Reshaping a nanobody against an aryl-sulfate sulfotransferase

One phenylalanine on a target helix sits where all three binding loops of the starting nanobody meet, with polar and charged residues to either side. The target is an aryl-sulfate sulfotransferase from an Alphaproteobacteria bacterium, possibly just one domain of it. Every structure here is computed, and every gain, loss or tie in binding is an estimate rather than a measurement.

Target: MPGPIKRSVTLSGHRTSISLEADFWAALQDIAAKQQQSVSTLITEIDRQRSLGDDQTPGLSSAIRLFVLHYYRNRVEDHSQDPDRQFMRNDQGN

Starting nanobody: QVQLQESGGGLVQAGGSLKLSCTASGLTVSLYAMGWFRQIARKKREFVASISAFSDRTNYLDSVKGRFIISRDDAKNTLYLQMNSLKPEDTAVYYCAAAPWESIPNRLSEYKYWGQGTQVTVSS

In silico complex, binder last:
């Protein structure tokens, strides 16, 4: 299994080093493209939201992995729990 | 600098419809839990509707469910509230708000960014 890939980014005027596995870098690129944003802008948003919490703040690499996980998990849960989408699933048959 | 700007409020007859818009700058609406709140005079702001970050999962105040539809347009970075079958009790200032993606959707204290509000008045 390939290890994490380290890249430096500038966030709000600070250079920060981020280590993520290749699949997480690819996921960030895919999400950024869907959001019509650069990966740097997306990471800046993740970092901002990380800082808004009242509790213990995870490291930025960990926050990014959690963001990627929740981004895809929430899309799956949304399709399962929307009453309109539940009706549409019955239309697909099994 | 984050700014949320509501528009689309106004005076409407009971049974009518309005569509509110909230244009965001300085944040990406699809990456936040986005919500609409309303304030009836001299009362606390009341949750109306929310749409989750990353997905189309929505939540509604029971009294507006089936009449109001929250949505967003990622390309325009804009949140909407389609308000149908309006009643006089829907009269309020409506606020657009944004919370971190992991926030509890209907909890006021989770919302960190707020617009200035737009007045909706429903006459009999």
């Amino acid at each position: 299994m390939p290890g994490p890939i380290k890249r430096s980014v500038t966030l709000s005027g600070h250079r920060t080093s981020i280590s993520l596995e290749a699949d997480f870098w690819a996921a960030l690129q895919d999400i950024a493209a869907k959001q019509q944003q650069s990966v740097s802008t997306l990471i800046t948003e993740i970092d901002r939201q990380r800082s808004l919490g009242d509790d213990q703040t995870p490291g930025l690499s960990s926050a990014i992995r959690l963001f990627v996980l929740h981004y895809y998990r929430n899309r799956v849960e949304d399709h399962s729990q929307d009453p309109d989408r539940q009706f549409m699933r019955n239309d697909q048959g099994n | 600098q984050v700014q949320l700007q509501e528009s689309g409020g106004g005076l409407v007859q009971a049974g009518g419809s309005l569509k509110l818009s909230c244009t965001a700058s300085g944040l990406t609406v699809s990456l936040y839990a986005m919500g609409w709140f309303r304030q009836i005079a001299r009362k606390k702001r009341e949750f109306v509707a929310s749409i989750s970050a990353f997905s189309d999962r929505t939540n509604y105040l029971d009294s507006v469910k089936g009449r109001f539809i929250i949505s967003r347009d990622d390309a325009k970075n804009t949140l909407y509230l389609q308000m149908n079958s309006l009643k006089p009790e829907d009269t309020a200032v409506y606020y657009c708000a944004a919370a971190p993606w992991e926030s509890i959707p209907n909890r006021l204290s989770e919302y960190k960014y707020w617009g200035q509000g737009t007045q909706v008045t429903v006459s009999s």

Numbering runs sequentially along each chain, with no antibody scheme. Mutations are always in the binder, and each variant is built on and compared with the parent, the best design so far.

1. In CDR2, R57 rests against the target's D78. Does the R57N variant bind more tightly than the parent? Prediction: no, binding is essentially unchanged. Asparagine only grazes D78, which suggests that the arginine contributes little in this pose, despite the opposite charges.

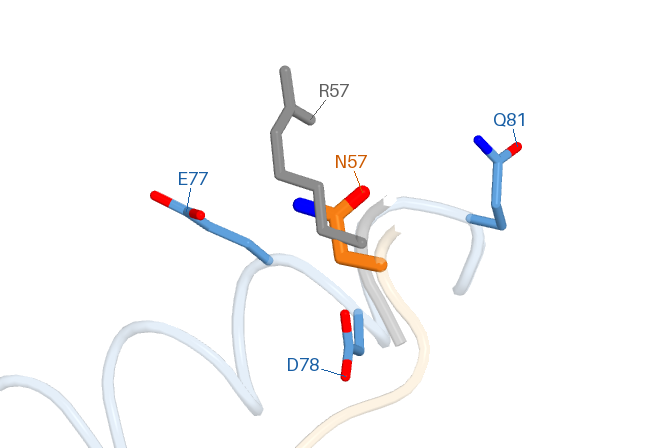
R57N near target E77, D78 and Q81, with the old side chain gray, the new one orange and target residues blue. Throughout, dashed lines are the polar contacts of just the one model drawn; the text follows the consensus of the predictions, so the two can differ.

2. In CDR1, G26 makes a backbone hydrogen bond to target R48, while L27 brushes E45 and R48. What happens with G26Y/L27V? Prediction: binding stays roughly the same. Both contacts survive, plausibly because a backbone bond needs no particular side chain and position 27 hardly reaches the target.

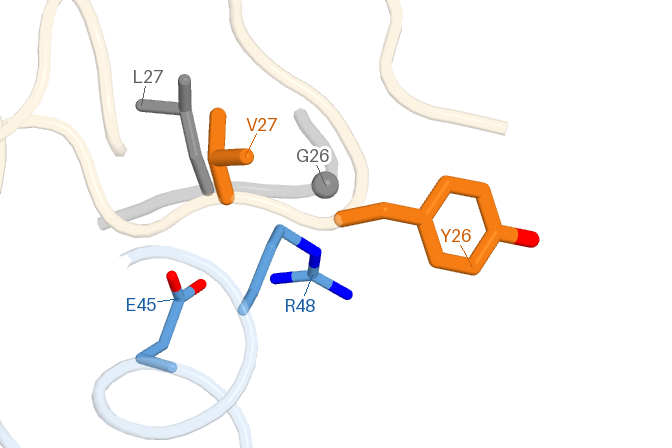
G26Y/L27V beside target E45 and R48.

3. Back to R57 and its contact with target D78: does R57S improve or worsen binding? Prediction: neither. Serine has no steady partner, and binder T28 loses its backbone bond to target E45. Again, the long side chain looks dispensable.

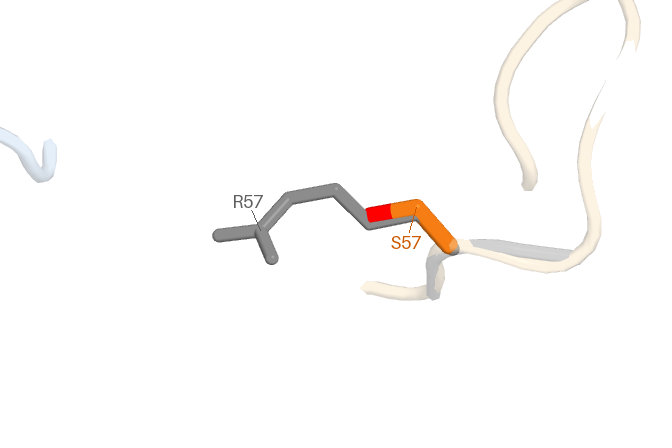
R57S, with the old binder laid onto the new pose and no target residue close enough to draw.

4. G26 bonds to target R48, and Y32, also in CDR1, hydrogen-bonds to E45 and lies against E45 and Q49. Does G26S/Y32R loosen the hold? Prediction: yes, the hold is reduced. The variant cannot be placed reliably. Arginine could in principle pair with E45, but may be a poor substitute for a flat ring; G26S could also be responsible.

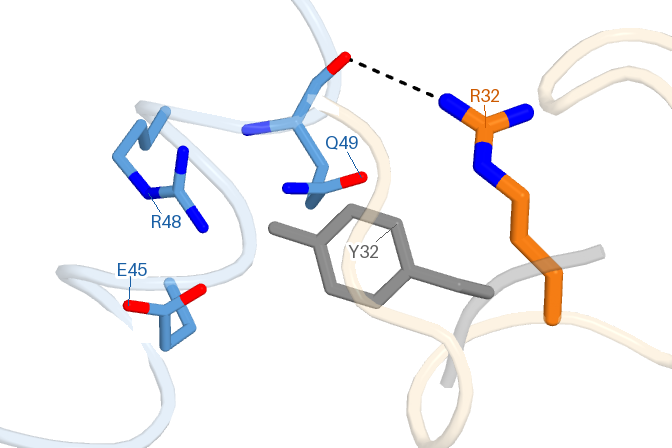
Y32R with target E45, R48 and Q49.

5. T28 in CDR1 hydrogen-bonds to target Q37 and E45. F54 in CDR2 nestles among target F67, H70, Y71 and N74, with a backbone bond to R75. Is T28H/F54H affinity-enhancing, affinity-reducing or neutral? Prediction: neutral. H28 trades hydrogen bonds for packing on Q37, T41 and E45. H54 keeps F67, Y71 and the backbone bond, so a smaller ring seems adequate, perhaps helped by a new bond from binder R57 to target N74.

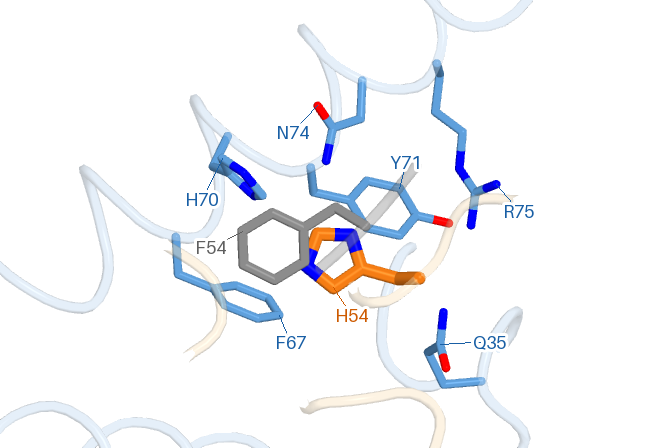
F54H among target Q35, F67, H70, Y71, N74 and R75.

6. Y32 sits on target E45 and Q49, D56 in CDR2 makes a backbone bond to D78, and Y113 in CDR3 leans on L52. What should we expect from Y32L/D56Q/Y113W? Prediction: probably weaker binding. No trustworthy pose emerges. Leucine may fail to replace the ring at 32, although any of the three mutations could be at fault.

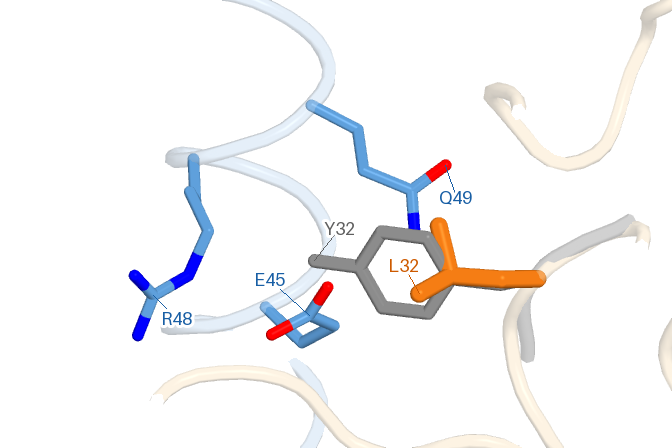
Y32L with target E45, R48 and Q49.

7. R57 touches target D78, and P100 in CDR3 touches target L52. Does R57N/P100K bind more tightly than the parent? Prediction: no, about equally. Lysine reaches Q49 as well as L52, but the pose shifts, and binder contacts with target Q35, Q37 and D78 fall away. Gains and losses may cancel.

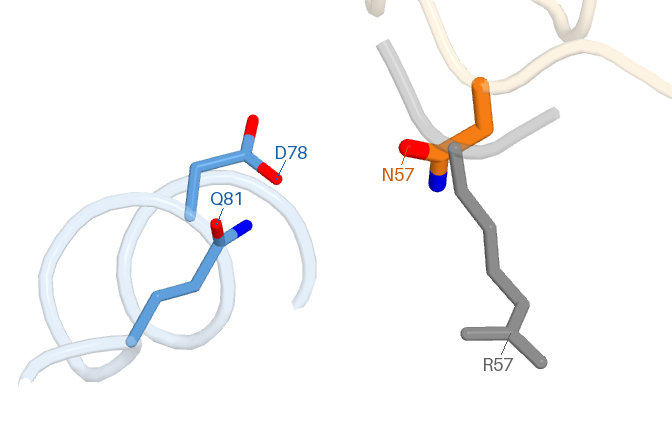
R57N near target D78 and Q81.

8. Y32F removes just the hydroxyl from the tyrosine that meets target E45 and Q49. What happens to binding? Prediction: very little. Phenylalanine stays on Q49 but lets go of E45, and binder T28 loses its hydrogen bonds. This single mutation suggests that the hydroxyl is optional while the ring remains.

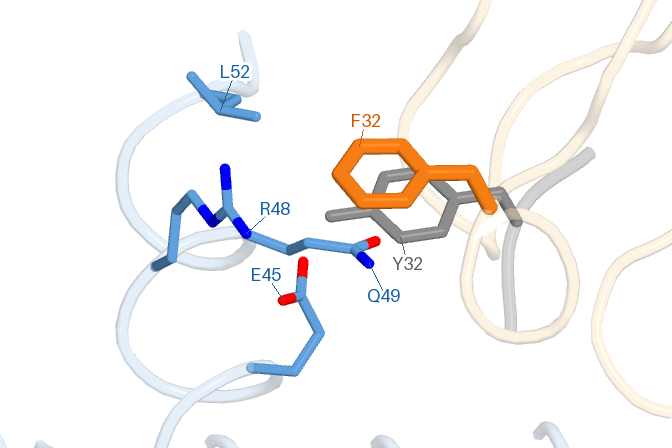
Y32F with target E45, R48, Q49 and L52.

9. L27 skims target E45 and R48, Y32 covers E45 and Q49, and S55 in CDR2 touches D78. Does L27E/Y32G/S55A improve or worsen binding? Prediction: it worsens it greatly. There is no dependable pose to inspect. Glycine removes the whole ring, and a glutamate near target E45 may add repulsion, but their effects cannot be separated.

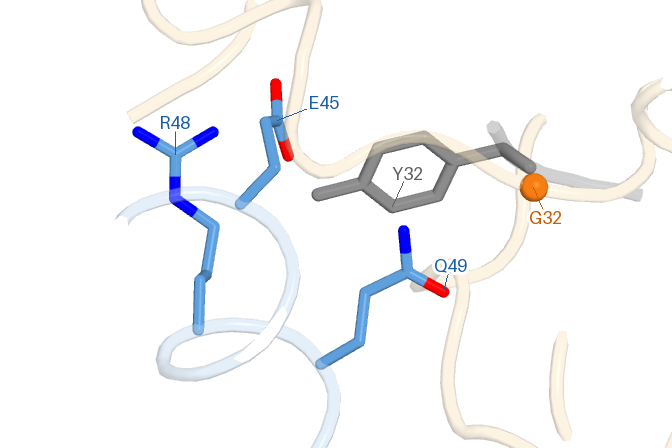
Y32G near target E45, R48 and Q49, with the variant laid onto the parent's pose.

10. W101 in CDR3 lies against target Q49, L66, F67 and H70, and its backbone bonds to Q49. Does W101F reduce the hold? Prediction: no, the hold becomes firmer. Phenylalanine keeps that bond and the packing on L66, F67 and H70, while binder A53 and S55 gain contacts with target N74. The smaller ring may suit this largely hydrophobic patch and let CDR2 settle. This variant becomes the parent.

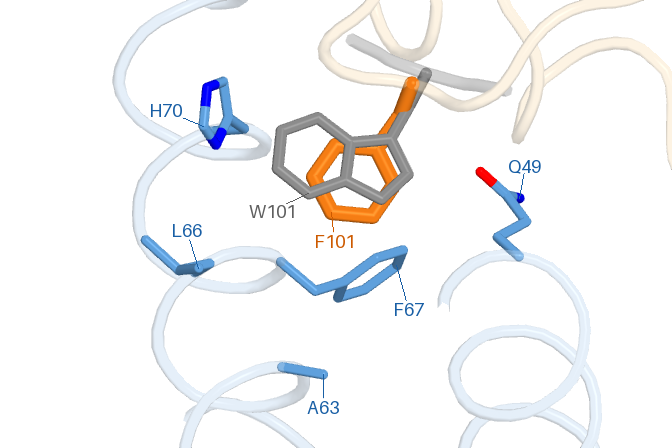
W101F with target Q49, A63, L66, F67 and H70.

11. In this parent, R57 forms a salt bridge with target E77 and touches Q81, F101 occupies the L66/F67 patch, and S109 in CDR3 has no steady partner. How would you classify R57S/F101W/S109E? Prediction: affinity-reducing. The salt bridge goes, tryptophan resumes its old contacts, and E109 finds no partner either. Undoing W101F is a likely cause, though the lost bridge may contribute.

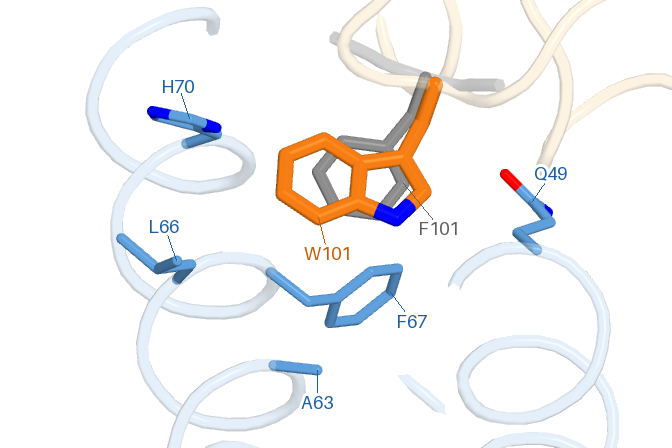
F101W with target Q49, A63, L66, F67 and H70.

12. S30 in CDR1 hydrogen-bonds to target Q35, S52 in CDR2 grazes N74, and R57 pairs with E77. What would you expect from S30F/S52R/R57S? Prediction: probably stronger binding. F30 packs against Q35, while R52 hydrogen-bonds to N74 and takes over the E77 salt bridge. Position 52 may be a better perch for the positive charge, though no mutation earns the credit alone. All three carry forward.

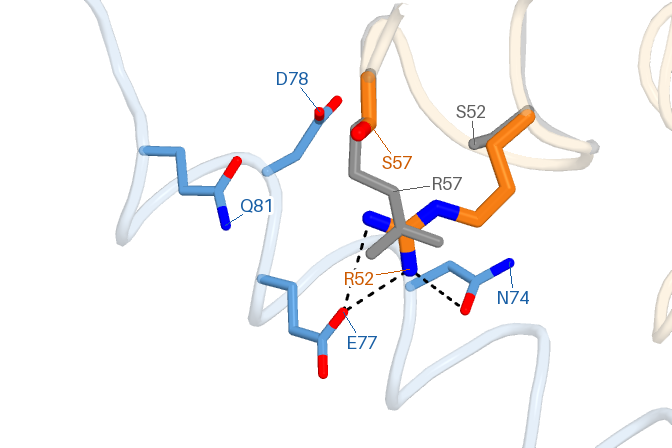
S52R and R57S with target N74, E77, D78 and Q81.

13. F30 rests on target Q35, S55 on N74 and Y113 on L52. Does F30Y/S55A/Y113K bind more tightly than the parent? Prediction: no, binding is weaker. Y30 adds a hydrogen bond to target R75, A55 reaches D78, and K113 still touches L52. However, binder F54 loses its bond to R75, and Y32 and P100 lose packing on target E45 and L52, respectively. Those losses may outweigh the gains.

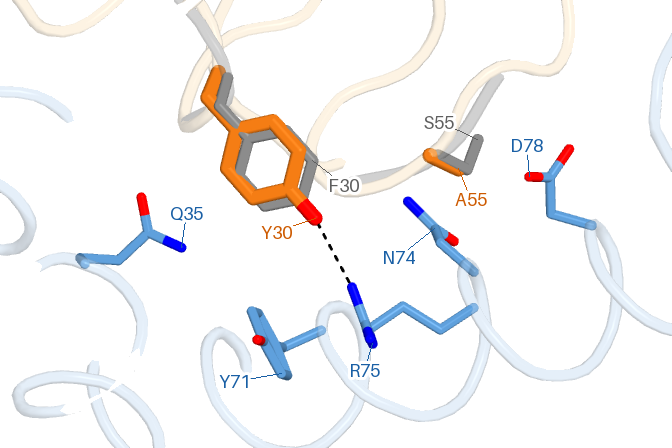
F30Y and S55A with target Q35, Y71, N74, R75 and D78.

14. Starting again from F30 on target Q35 and S55 on N74, what happens with F30I/S55R? Prediction: binding gets much weaker. Isoleucine hardly reaches Q35. R55 gains a salt bridge to target D78 and a bond to the Y71 backbone, but the pose moves, costing binder R52 and A53 contacts with N74, and F54 its contact with H70. The bulky arginine may push CDR2 out of place.

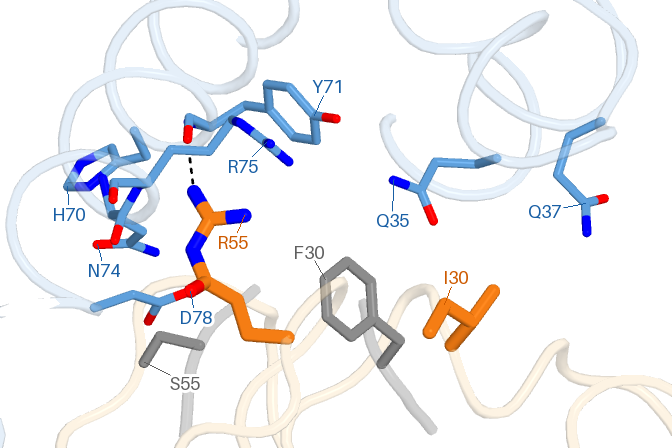
S55R and F30I with target Q35, Q37, H70, Y71, N74, R75 and D78.

15. G26 bonds to target R48, F30 touches Q35, and Y32 meets E45 and Q49. Does G26S/F30S/Y32K improve or worsen binding? Prediction: it worsens it sharply. The pose is too uncertain to read. Every variant lacking a ring at 32 has fared this way or nearly so, which implicates that position, although each carried other mutations.

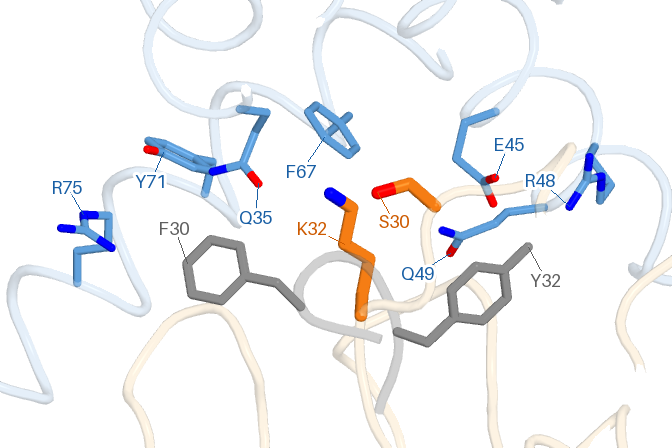
Y32K and F30S near target Q35, E45, R48, Q49, F67, Y71 and R75, with the variant laid onto the parent's pose.

16. S57 only brushes target D78. Does S57Y loosen the hold? Prediction: no, the hold is unaffected. Residue 57 gains a bond to D78 through its backbone, but the ring finds no steady packing, consistent with a tolerant position at the edge of the site.

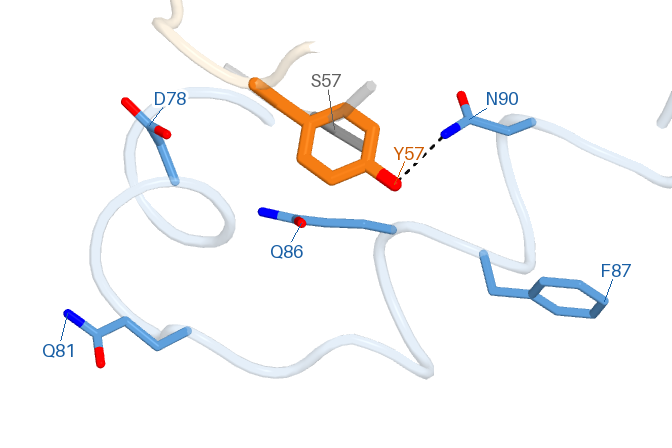
S57Y with target D78, Q81, Q86, F87 and N90.

17. S55 lies against target N74. Is S55G affinity-enhancing, affinity-reducing or neutral? Prediction: neutral. Glycine gives up that contact, while binder R52 picks up a salt bridge to target D78, which may compensate. The serine hydroxyl appears unnecessary.

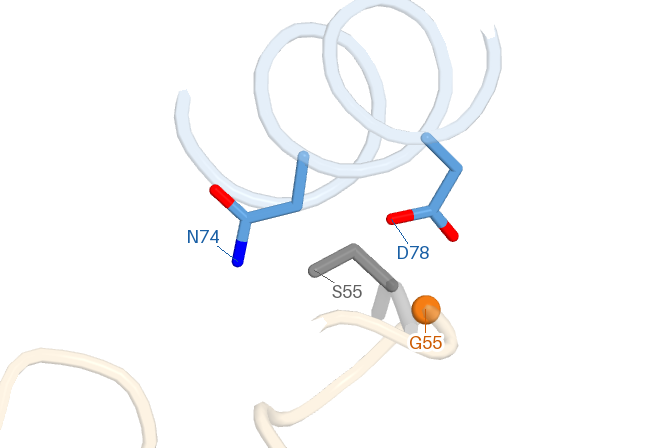
S55G beside target N74 and D78.

18. S55 touches target N74, and E102 in CDR3 touches H70. What should S55A/E102F do to binding? Prediction: probably strengthen it. A55 packs on N74 and D78, F102 settles against target Q49 and G53, and binder F101 gains contact with Q49. The new ring plausibly extends the CDR3 packing surface, but neither mutation is tested alone. Both are kept.

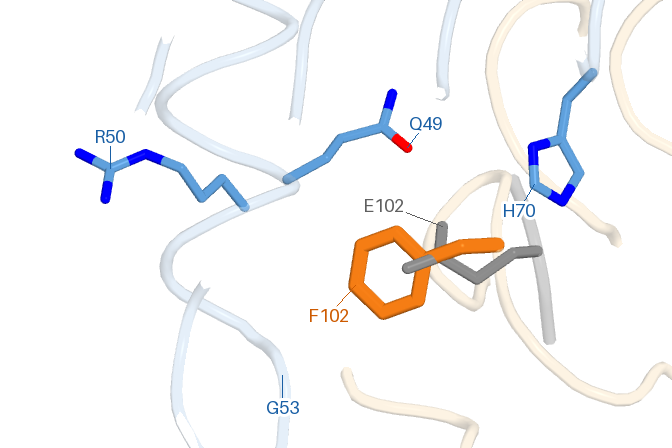
E102F with target Q49, R50, G53 and H70.

The best design overall is variant 18, which carries S30F/S52R/S55A/R57S/W101F/E102F. It has a confidently modelled interface and is predicted to bind far better than the starting nanobody.

Final nanobody: QVQLQESGGGLVQAGGSLKLSCTASGLTVFLYAMGWFRQIARKKREFVASIRAFADSTNYLDSVKGRFIISRDDAKNTLYLQMNSLKPEDTAVYYCAAAPFFSIPNRLSEYKYWGQGTQVTVSS

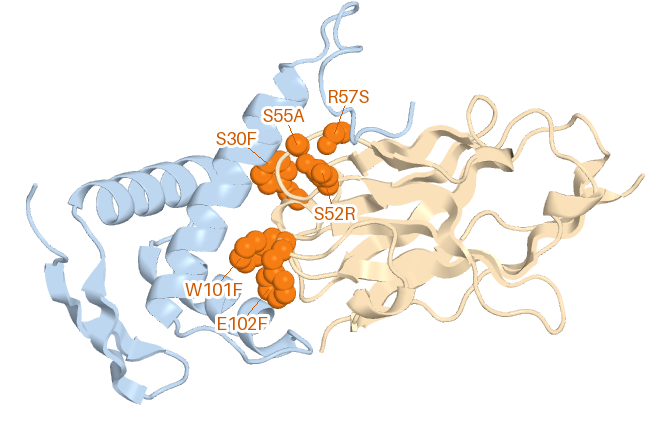
The final complex, with the target pale blue, the binder pale orange and side chains that differ from the start as orange spheres.

So what does this target want? The predictions favor aromatic rings across its helical face. The clearest preference is phenylalanine over tryptophan at binder position 101, against target L66, F67 and H70. They also favor keeping rings at 32, over Q49, and at 54, beside F67 and Y71. Phenylalanines at 30 and 102, facing target Q35 and Q49/G53, belong to improved combinations. Binder L31 bonds to Q49 through its backbone, while P100, K112 and Y113 gather around target L52.

At the acidic end of the site, the predictions favor arginine at binder 52, reaching target N74 and E77, and a small residue at 55. Position 57 accepts a range of side chains. They argue against combinations that remove the ring at 32 or put arginine at 55: a new salt bridge may be a poor bargain if the surrounding loop loses its contacts to make it.